Sequence variants of a minibinder against Escherichia coli RimM

The target was the ribosome maturation factor RimM from Escherichia coli O8. The site lay in its C-terminal region and comprised short stretches of strand, the adjoining loops and the end of the chain.

Target sequence: MSKQLTAQAPVDPIVLGKMGSSYGIRGWLRVFSSTEDAESIFDYQPWFIQKAGQWQQVQLESWKHHNQDMIIKLKGVDDRDAANLLTNCEIVVDSSQLPQLEEGDYYWKDLMGCQVVTTEGYDLGKVVDMMETGSNDVLVIKANLKDAFGIKERLVPFLDGQVIKKVDLTTRSIEVDWDPGF

Starting binder sequence: SDAARARRKQFQKEIKAMNLKQLQKLMARLQDEVQAQIEAEKDGARKFRGKPRLKKFRRFVAGLKDLGEAEQIAKLKILIFGLLKEYGLTIN

Here is the predicted structure of the unmutated complex.
Amino acid sequence: MSKQLTAQAPVDPIVLGKMGSSYGIRGWLRVFSSTEDAESIFDYQPWFIQKAGQWQQVQLESWKHHNQDMIIKLKGVDDRDAANLLTNCEIVVDSSQLPQLEEGDYYWKDLMGCQVVTTEGYDLGKVVDMMETGSNDVLVIKANLKDAFGIKERLVPFLDGQVIKKVDLTTRSIEVDWDPGF
Amino acid sequence: SDAARARRKQFQKEIKAMNLKQLQKLMARLQDEVQAQIEAEKDGARKFRGKPRLKKFRRFVAGLKDLGEAEQIAKLKILIFGLLKEYGLTIN
Repeated sequence: MSKQLTAQAPVDPIVLGKMGSSYGIRGWLRVFSSTEDAESIFDYQPWFIQKAGQWQQVQLESWKHHNQDMIIKLKGVDDRDAANLLTNCEIVVDSSQLPQLEEGDYYWKDLMGCQVVTTEGYDLGKVVDMMETGSNDVLVIKANLKDAFGIKERLVPFLDGQVIKKVDLTTRSIEVDWDPGF
Repeated sequence: SDAARARRKQFQKEIKAMNLKQLQKLMARLQDEVQAQIEAEKDGARKFRGKPRLKKFRRFVAGLKDLGEAEQIAKLKILIFGLLKEYGLTIN
């Protein structure tokens, strides 16, 4: 064995789920996901588990739904005995595998309460929530009581550059190119 | 700039006039067109993008059926507009 190599360890580990019970006799395992969308766990690679205090990388070969469970097949885990050794192991990835904030990205909490004003100067109201849709996130804006359009709540998509023109967290304001009546 | 603003206003006008059935049909078509664009990018040898987001998005849209009609309409209008602008699609 060439001992120059060891299993890589995650630098900043994040638990995304857990191995469940073995399924069948050919090495399949149930998996429980802690991700907001349960199936997203399969898009973050590589997976690590910790056995006896030591990190070990595992390679996902395939997965599928079975009834209300998700089951996985890992490379090299080919029978029930091998699968049972992994039951209850946490599934960990390095945090670098998660979406990173880029220039122009914002935390939701930092946008809460910001005043939203159109590029033409109309005050749309204040951010009270965001909808995470899987595509563009959407600002939920509570309109002012005397809103000229009679609107109580506005939904504005967070399209940086196209709709969102400026976010100023110092003044807590967001400038948008948006029709107040939409 | 003026042409782009006019195009956006035309999209918003057309979307605003749609009933629930029209919005649902348009959303279904747009989801397919977005999927096709993402598959074409994969054929161009770039990295995977949006795959988990698209599945989440389809689930989010399906969940709108639990809402009252007015709320479904309001949310579908915004989601449709977002897809049209982000992916360069048309109402056609």

All complexes were modelled, and all binding outcomes were predicted from them rather than measured. Each variant was made from, and compared with, the best design so far, termed the reference. All mutations were in the 92-residue binder, so residues numbered above 92 always belong to the target.

(1) Arg8Tyr replaced a helix 1 arginine that formed a salt bridge with target Asp177. The binder bearing it was predicted to engage RimM more tightly than the starting design and became the reference. Tyr8 had no stable partner, but binder Glu86 gained a hydrogen bond to target Ser135, so the benefit may have been indirect.

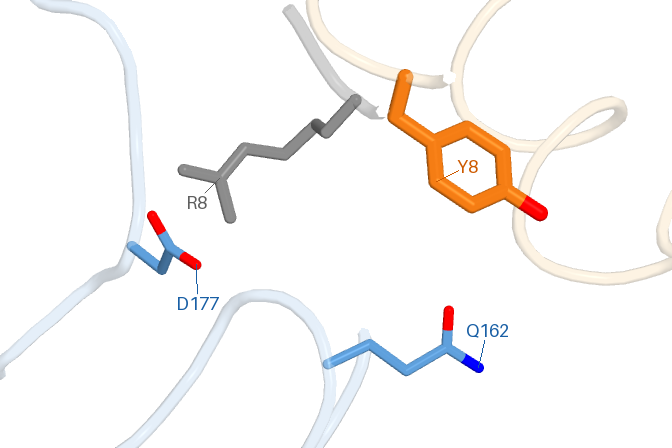
Arg8Tyr near target Gln162 and Asp177, with the old side chain gray, the new one orange and target residues blue. The close-ups each come from a single predicted structure, whose polar contacts are dashed; the discussion ignores those that don't recur across predictions.

(2) Lys56Thr, in helix 3, removed a lysine that paired with target Glu132 and lay against Gly134. This variant was expected to bind less strongly. Thr56 kept only the Gly134 contact, and binder Glu86 lost its hydrogen bond. Binder Arg53 took over the salt bridge, apparently without compensating fully.

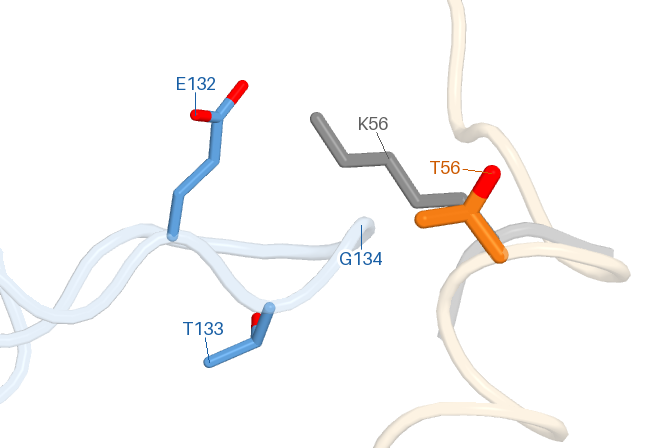
Lys56Thr beside target Glu132, Thr133 and Gly134.

(3) Phe57Ser removed a helix 3 ring resting on the target loop from Thr133 to Ser135. Modelled binding was about the same, and the reference was retained. Ser57 only grazed the loop, but the binder shifted and its Lys9 and Lys16 paired with target Asp177 and Asp179, perhaps offsetting the lost packing.

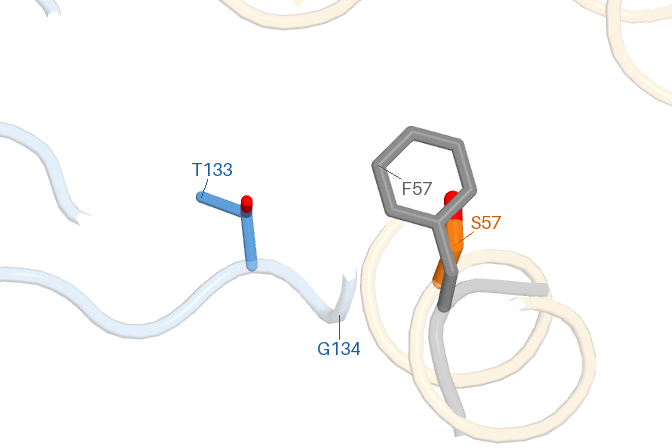
Phe57Ser near target Thr133 and Gly134, with the old binder superposed on the new pose.

(4) Ile78Leu altered a helix 4 residue nestled among target Val138, Leu155, Pro157, Trp178 and Phe182. Its computed effect was to reduce binding greatly. The binder could no longer be placed reliably. Because these side chains are isomers, the hydrophobic patch probably discriminated by shape, preferring a branch next to the backbone.

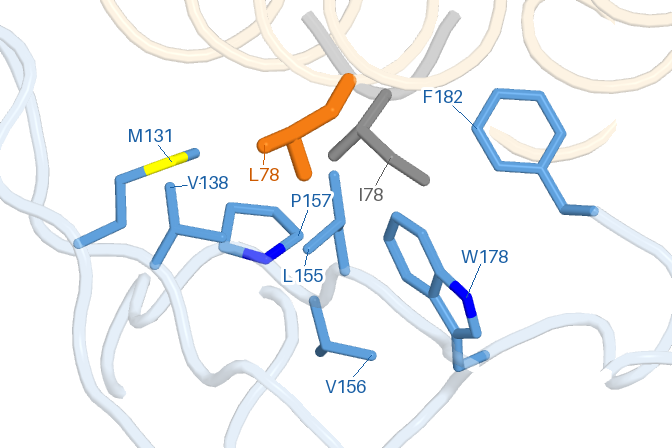
Ile78Leu among target Val138, Leu155, Pro157, Trp178 and Phe182.

(5) Arg53Lys changed a helix 3 arginine hydrogen-bonded to the target backbone at Gly134 and Ser135. The resulting binder was predicted to engage RimM less tightly than the reference. Lys53 touched Gly134 and formed a salt bridge with target Glu36, but the backbone bonds disappeared. This suggested that positive charge alone could not replace the guanidinium group.

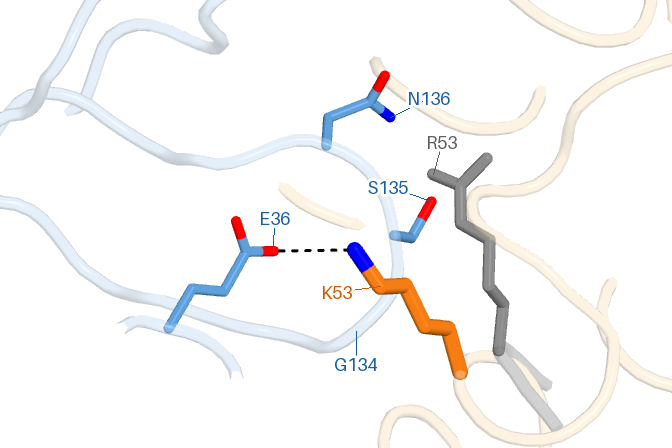
Arg53Lys with target Glu36, Gly134, Ser135 and Asn136.

(6) Gln12Lys introduced a charge where helix 1 met target Phe182. The variant was expected to bind less strongly. Lys12 still touched Phe182, but binder Ile15 lost that contact and binder Lys16 lost its hydrogen bond to the Gly181 backbone, suggesting a looser hold on the target's tail.

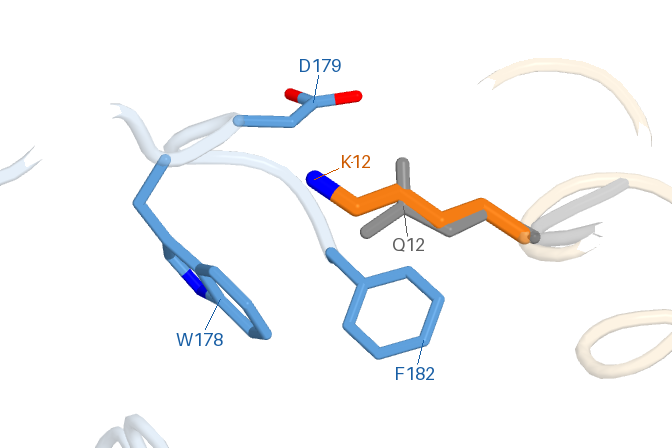
Gln12Lys near target Trp178, Asp179 and Phe182, with the old binder superposed on the new pose.

(7) Gln12His put a polar ring at the same Phe182 contact. In the model, this binder held the target more loosely than the reference did. His12 reached Phe182, yet the same contacts of binder Ile15 and Lys16 were lost, again implicating the neighbouring residues.

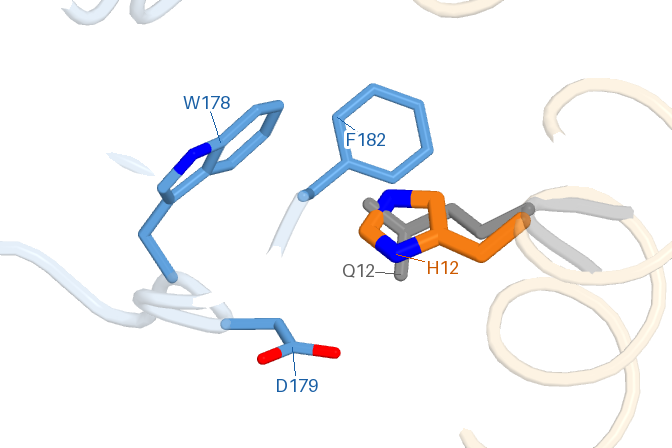
Gln12His near target Trp178, Asp179 and Phe182, with the old binder superposed on the new pose.

(8) Gln12Phe replaced the glutamine against target Phe182 with a nonpolar ring. It did essentially nothing to predicted binding and was not kept. Phe12 spread across Trp178, Asp179 and Phe182, but binder Lys85 and Glu86 lost their contacts, which may have cancelled the gain.

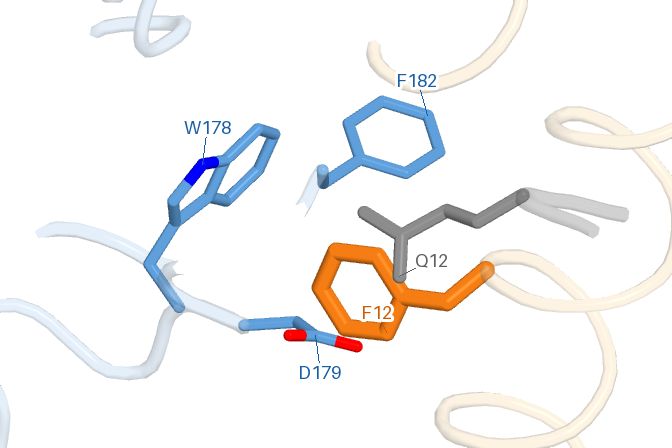
Gln12Phe beside target Trp178, Asp179 and Phe182.

(9) Arg53Tyr substituted an aromatic residue for the arginine bonded to the backbone of target Gly134 and Ser135. The binder bearing it was predicted to engage RimM less tightly. Tyr53 merely brushed Gly134. As with lysine, new salt bridges elsewhere seemed unable to replace the backbone bonds.

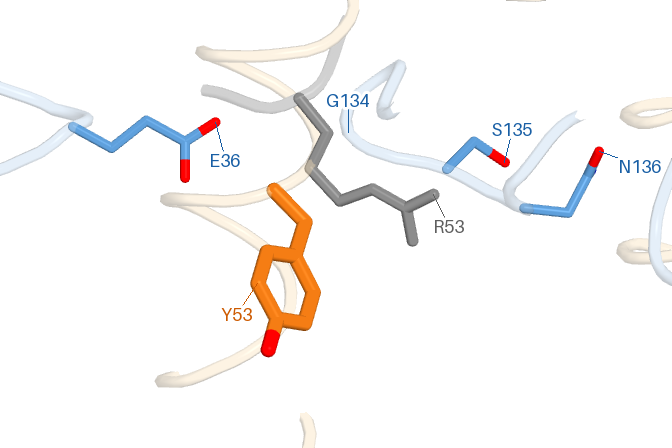
Arg53Tyr with target Glu36, Gly134, Ser135 and Asn136.

(10) Phe60Lys replaced a helix 3 ring lying across target Met131, Glu132 and Thr133. The variant was expected to bind far less strongly. No dependable arrangement of the complex emerged, plausibly because a flexible, charged side chain was ill suited to covering Met131.

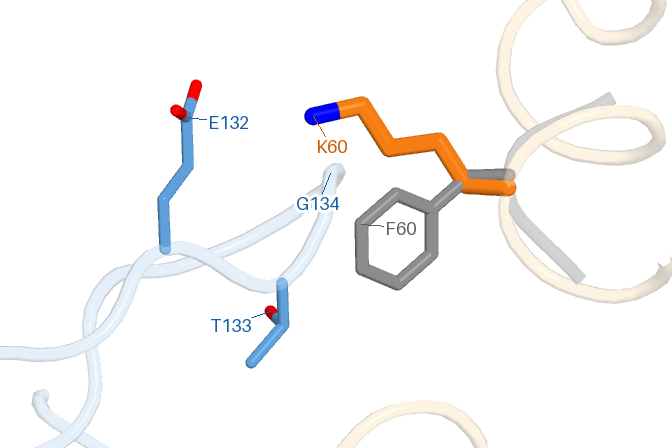
Phe60Lys near target Glu132, Thr133 and Gly134, with the old binder superposed on the new pose.

(11) Leu79Tyr enlarged a helix 4 residue that touched target Thr133. Modelled binding was much looser than that of the reference. The binder's position was too uncertain to assign contacts, although the ring may have crowded the target loop or the binder's own helices.

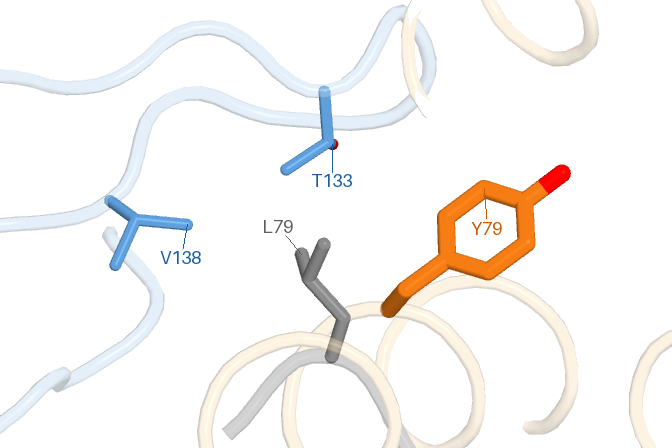
Leu79Tyr near target Thr133 and Val138.

(12) Lys75Arg and Glu86Gln were made together in helix 4, where the lysine lay against target Met131 and the glutamate hydrogen-bonded to Ser135. Their computed effect was to reduce binding. Both new residues preserved those interactions, so the contacts did not explain the decline, and neither mutation could be singled out.

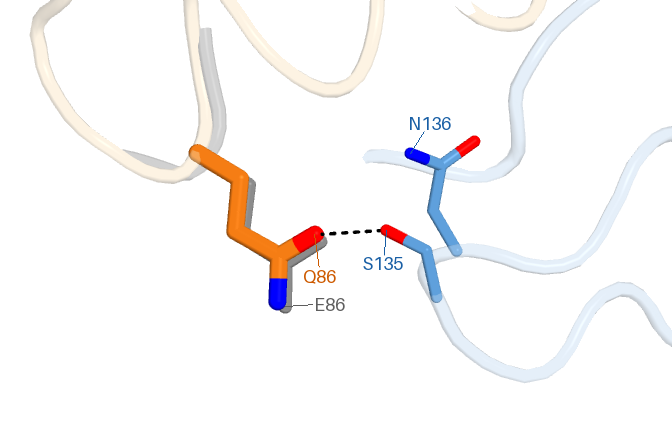
Glu86Gln beside target Ser135 and Asn136.

(13) Ile78Val trimmed one carbon from the residue facing target Val138, Leu155, Pro157, Trp178 and Phe182. This binder was predicted to engage RimM more tightly and became the reference. In a shifted pose, Val78 kept the three strand contacts, added Val156 and left Trp178 and Phe182, while binder Lys77 reached Phe182. Valine shares isoleucine's β-branch, which leucine lacks, and its smaller size may have let the helix settle better.

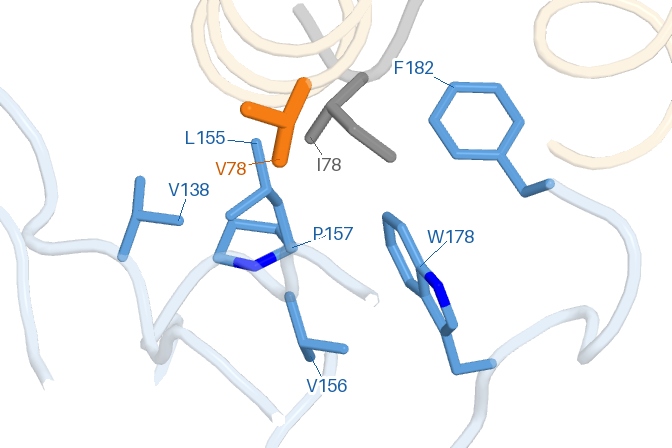
Ile78Val among target Val138, Leu155, Val156, Pro157, Trp178 and Phe182.

(14) Phe48Arg changed a helix 3 residue with no persistent target contact. The variant was expected to bind more strongly and was carried forward. Arg48 also lacked a steady partner. Binder Lys9 gained a salt bridge with target Asp177, but nothing at the mutated position explained the result.

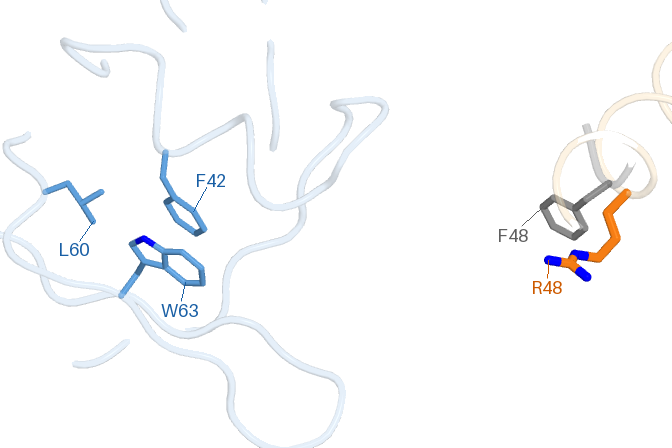
Phe48Arg with target Phe42, Leu60 and Trp63.

(15) Phe60Thr put a small polar residue in place of the ring on target Met131 and Thr133. Predicted binding was probably looser, and the reference was retained. Thr60 touched Thr133 and hydrogen-bonded to its backbone but lost Met131. Together with Phe60Lys, this suggested a preference for broad nonpolar packing here.

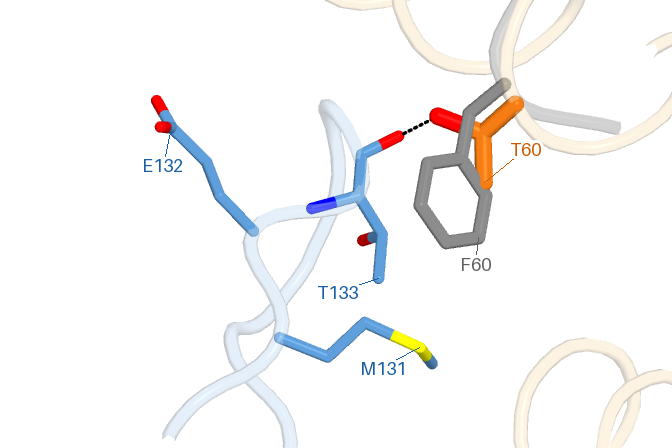
Phe60Thr beside target Met131, Glu132 and Thr133.

(16) Phe57Val and Lys85Val jointly replaced the ring on target Thr133 to Ser135 and a helix 4 lysine against Leu159 and Gln162. The pair improved computed binding, and both entered the reference. Val57 retained Gly134 and Ser135, Val85 retained Leu159, and binder Tyr8 and Gln12 gained contacts with target Gln162 and Trp178, respectively. Valine may have suited the nonpolar Leu159 better than lysine did, but neither mutation was tested alone.

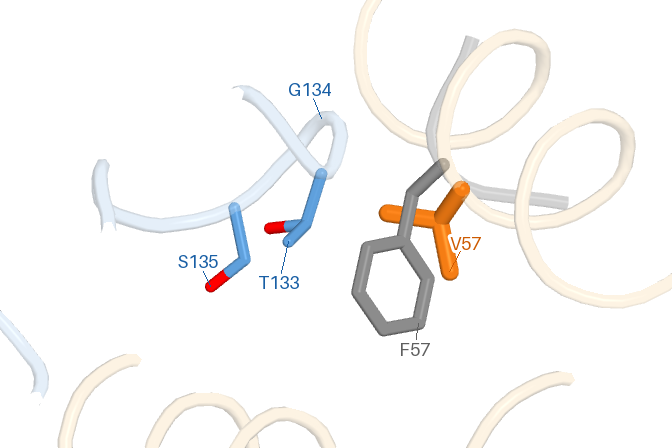
Phe57Val beside target Thr133, Gly134 and Ser135.

(17) Tyr8Arg restored the starting residue where tyrosine now rested on target Gln162. The binder bearing it was predicted to engage RimM more tightly and became the reference. Instead of returning to Asp177, Arg8 lay against Gln162 and hydrogen-bonded to its backbone. The contrast with variant 1 suggested that the intervening mutations had changed which side chain suited this position.

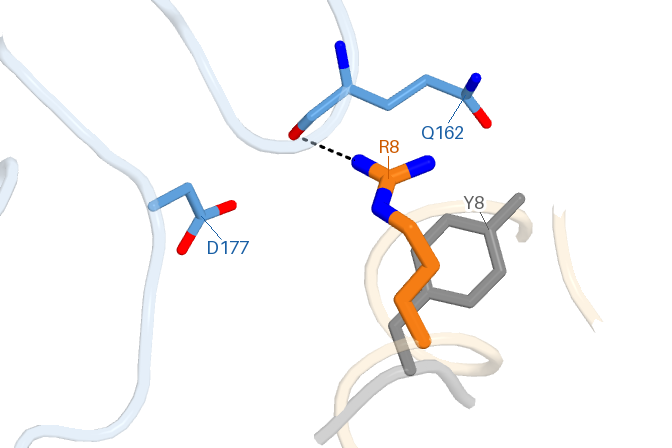
Tyr8Arg near target Gln162 and Asp177.

Variant 17 was the best overall, with a confidently modelled interface and far better predicted binding than the starting design. It differed from the start by Phe48Arg, Phe57Val, Ile78Val and Lys85Val.

Final binder sequence: SDAARARRKQFQKEIKAMNLKQLQKLMARLQDEVQAQIEAEKDGARKRRGKPRLKKVRRFVAGLKDLGEAEQIAKLKVLIFGLLVEYGLTIN

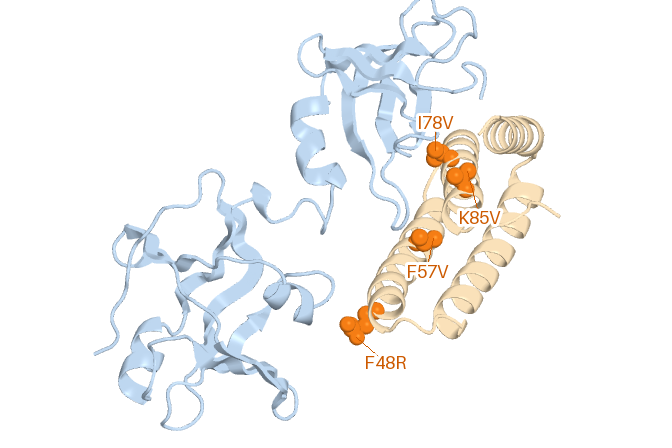
The final complex, with RimM pale blue, the binder pale orange and side chains that differ from the start as orange spheres.

Overall, the predictions favored a hydrophobic centre on binder helix 4. Position 78 did best with a small β-branched residue against target Val138, Leu155 and Pro157. Beside it, binder Phe81, which was never varied, covered Pro157, Leu159, Val163 and Trp178, and binder Val85 met Leu159. On helix 3, facing target Met131 to Ser135, they favored phenylalanine at 60, arginine at 53 for backbone hydrogen bonding and lysine over threonine at 56, whereas 57 needed no ring. Arginine was preferred to phenylalanine at 48 despite lacking steady contact.

On binder helix 1, the predictions favored glutamine or phenylalanine at 12 against target Phe182 and, in the final background, arginine at 8 against Gln162. They argued most strongly against leucine at binder position 78, tyrosine at 79 and lysine at 60, and also against lysine or histidine at 12, lysine or tyrosine at 53, and the Lys75Arg and Glu86Gln pair.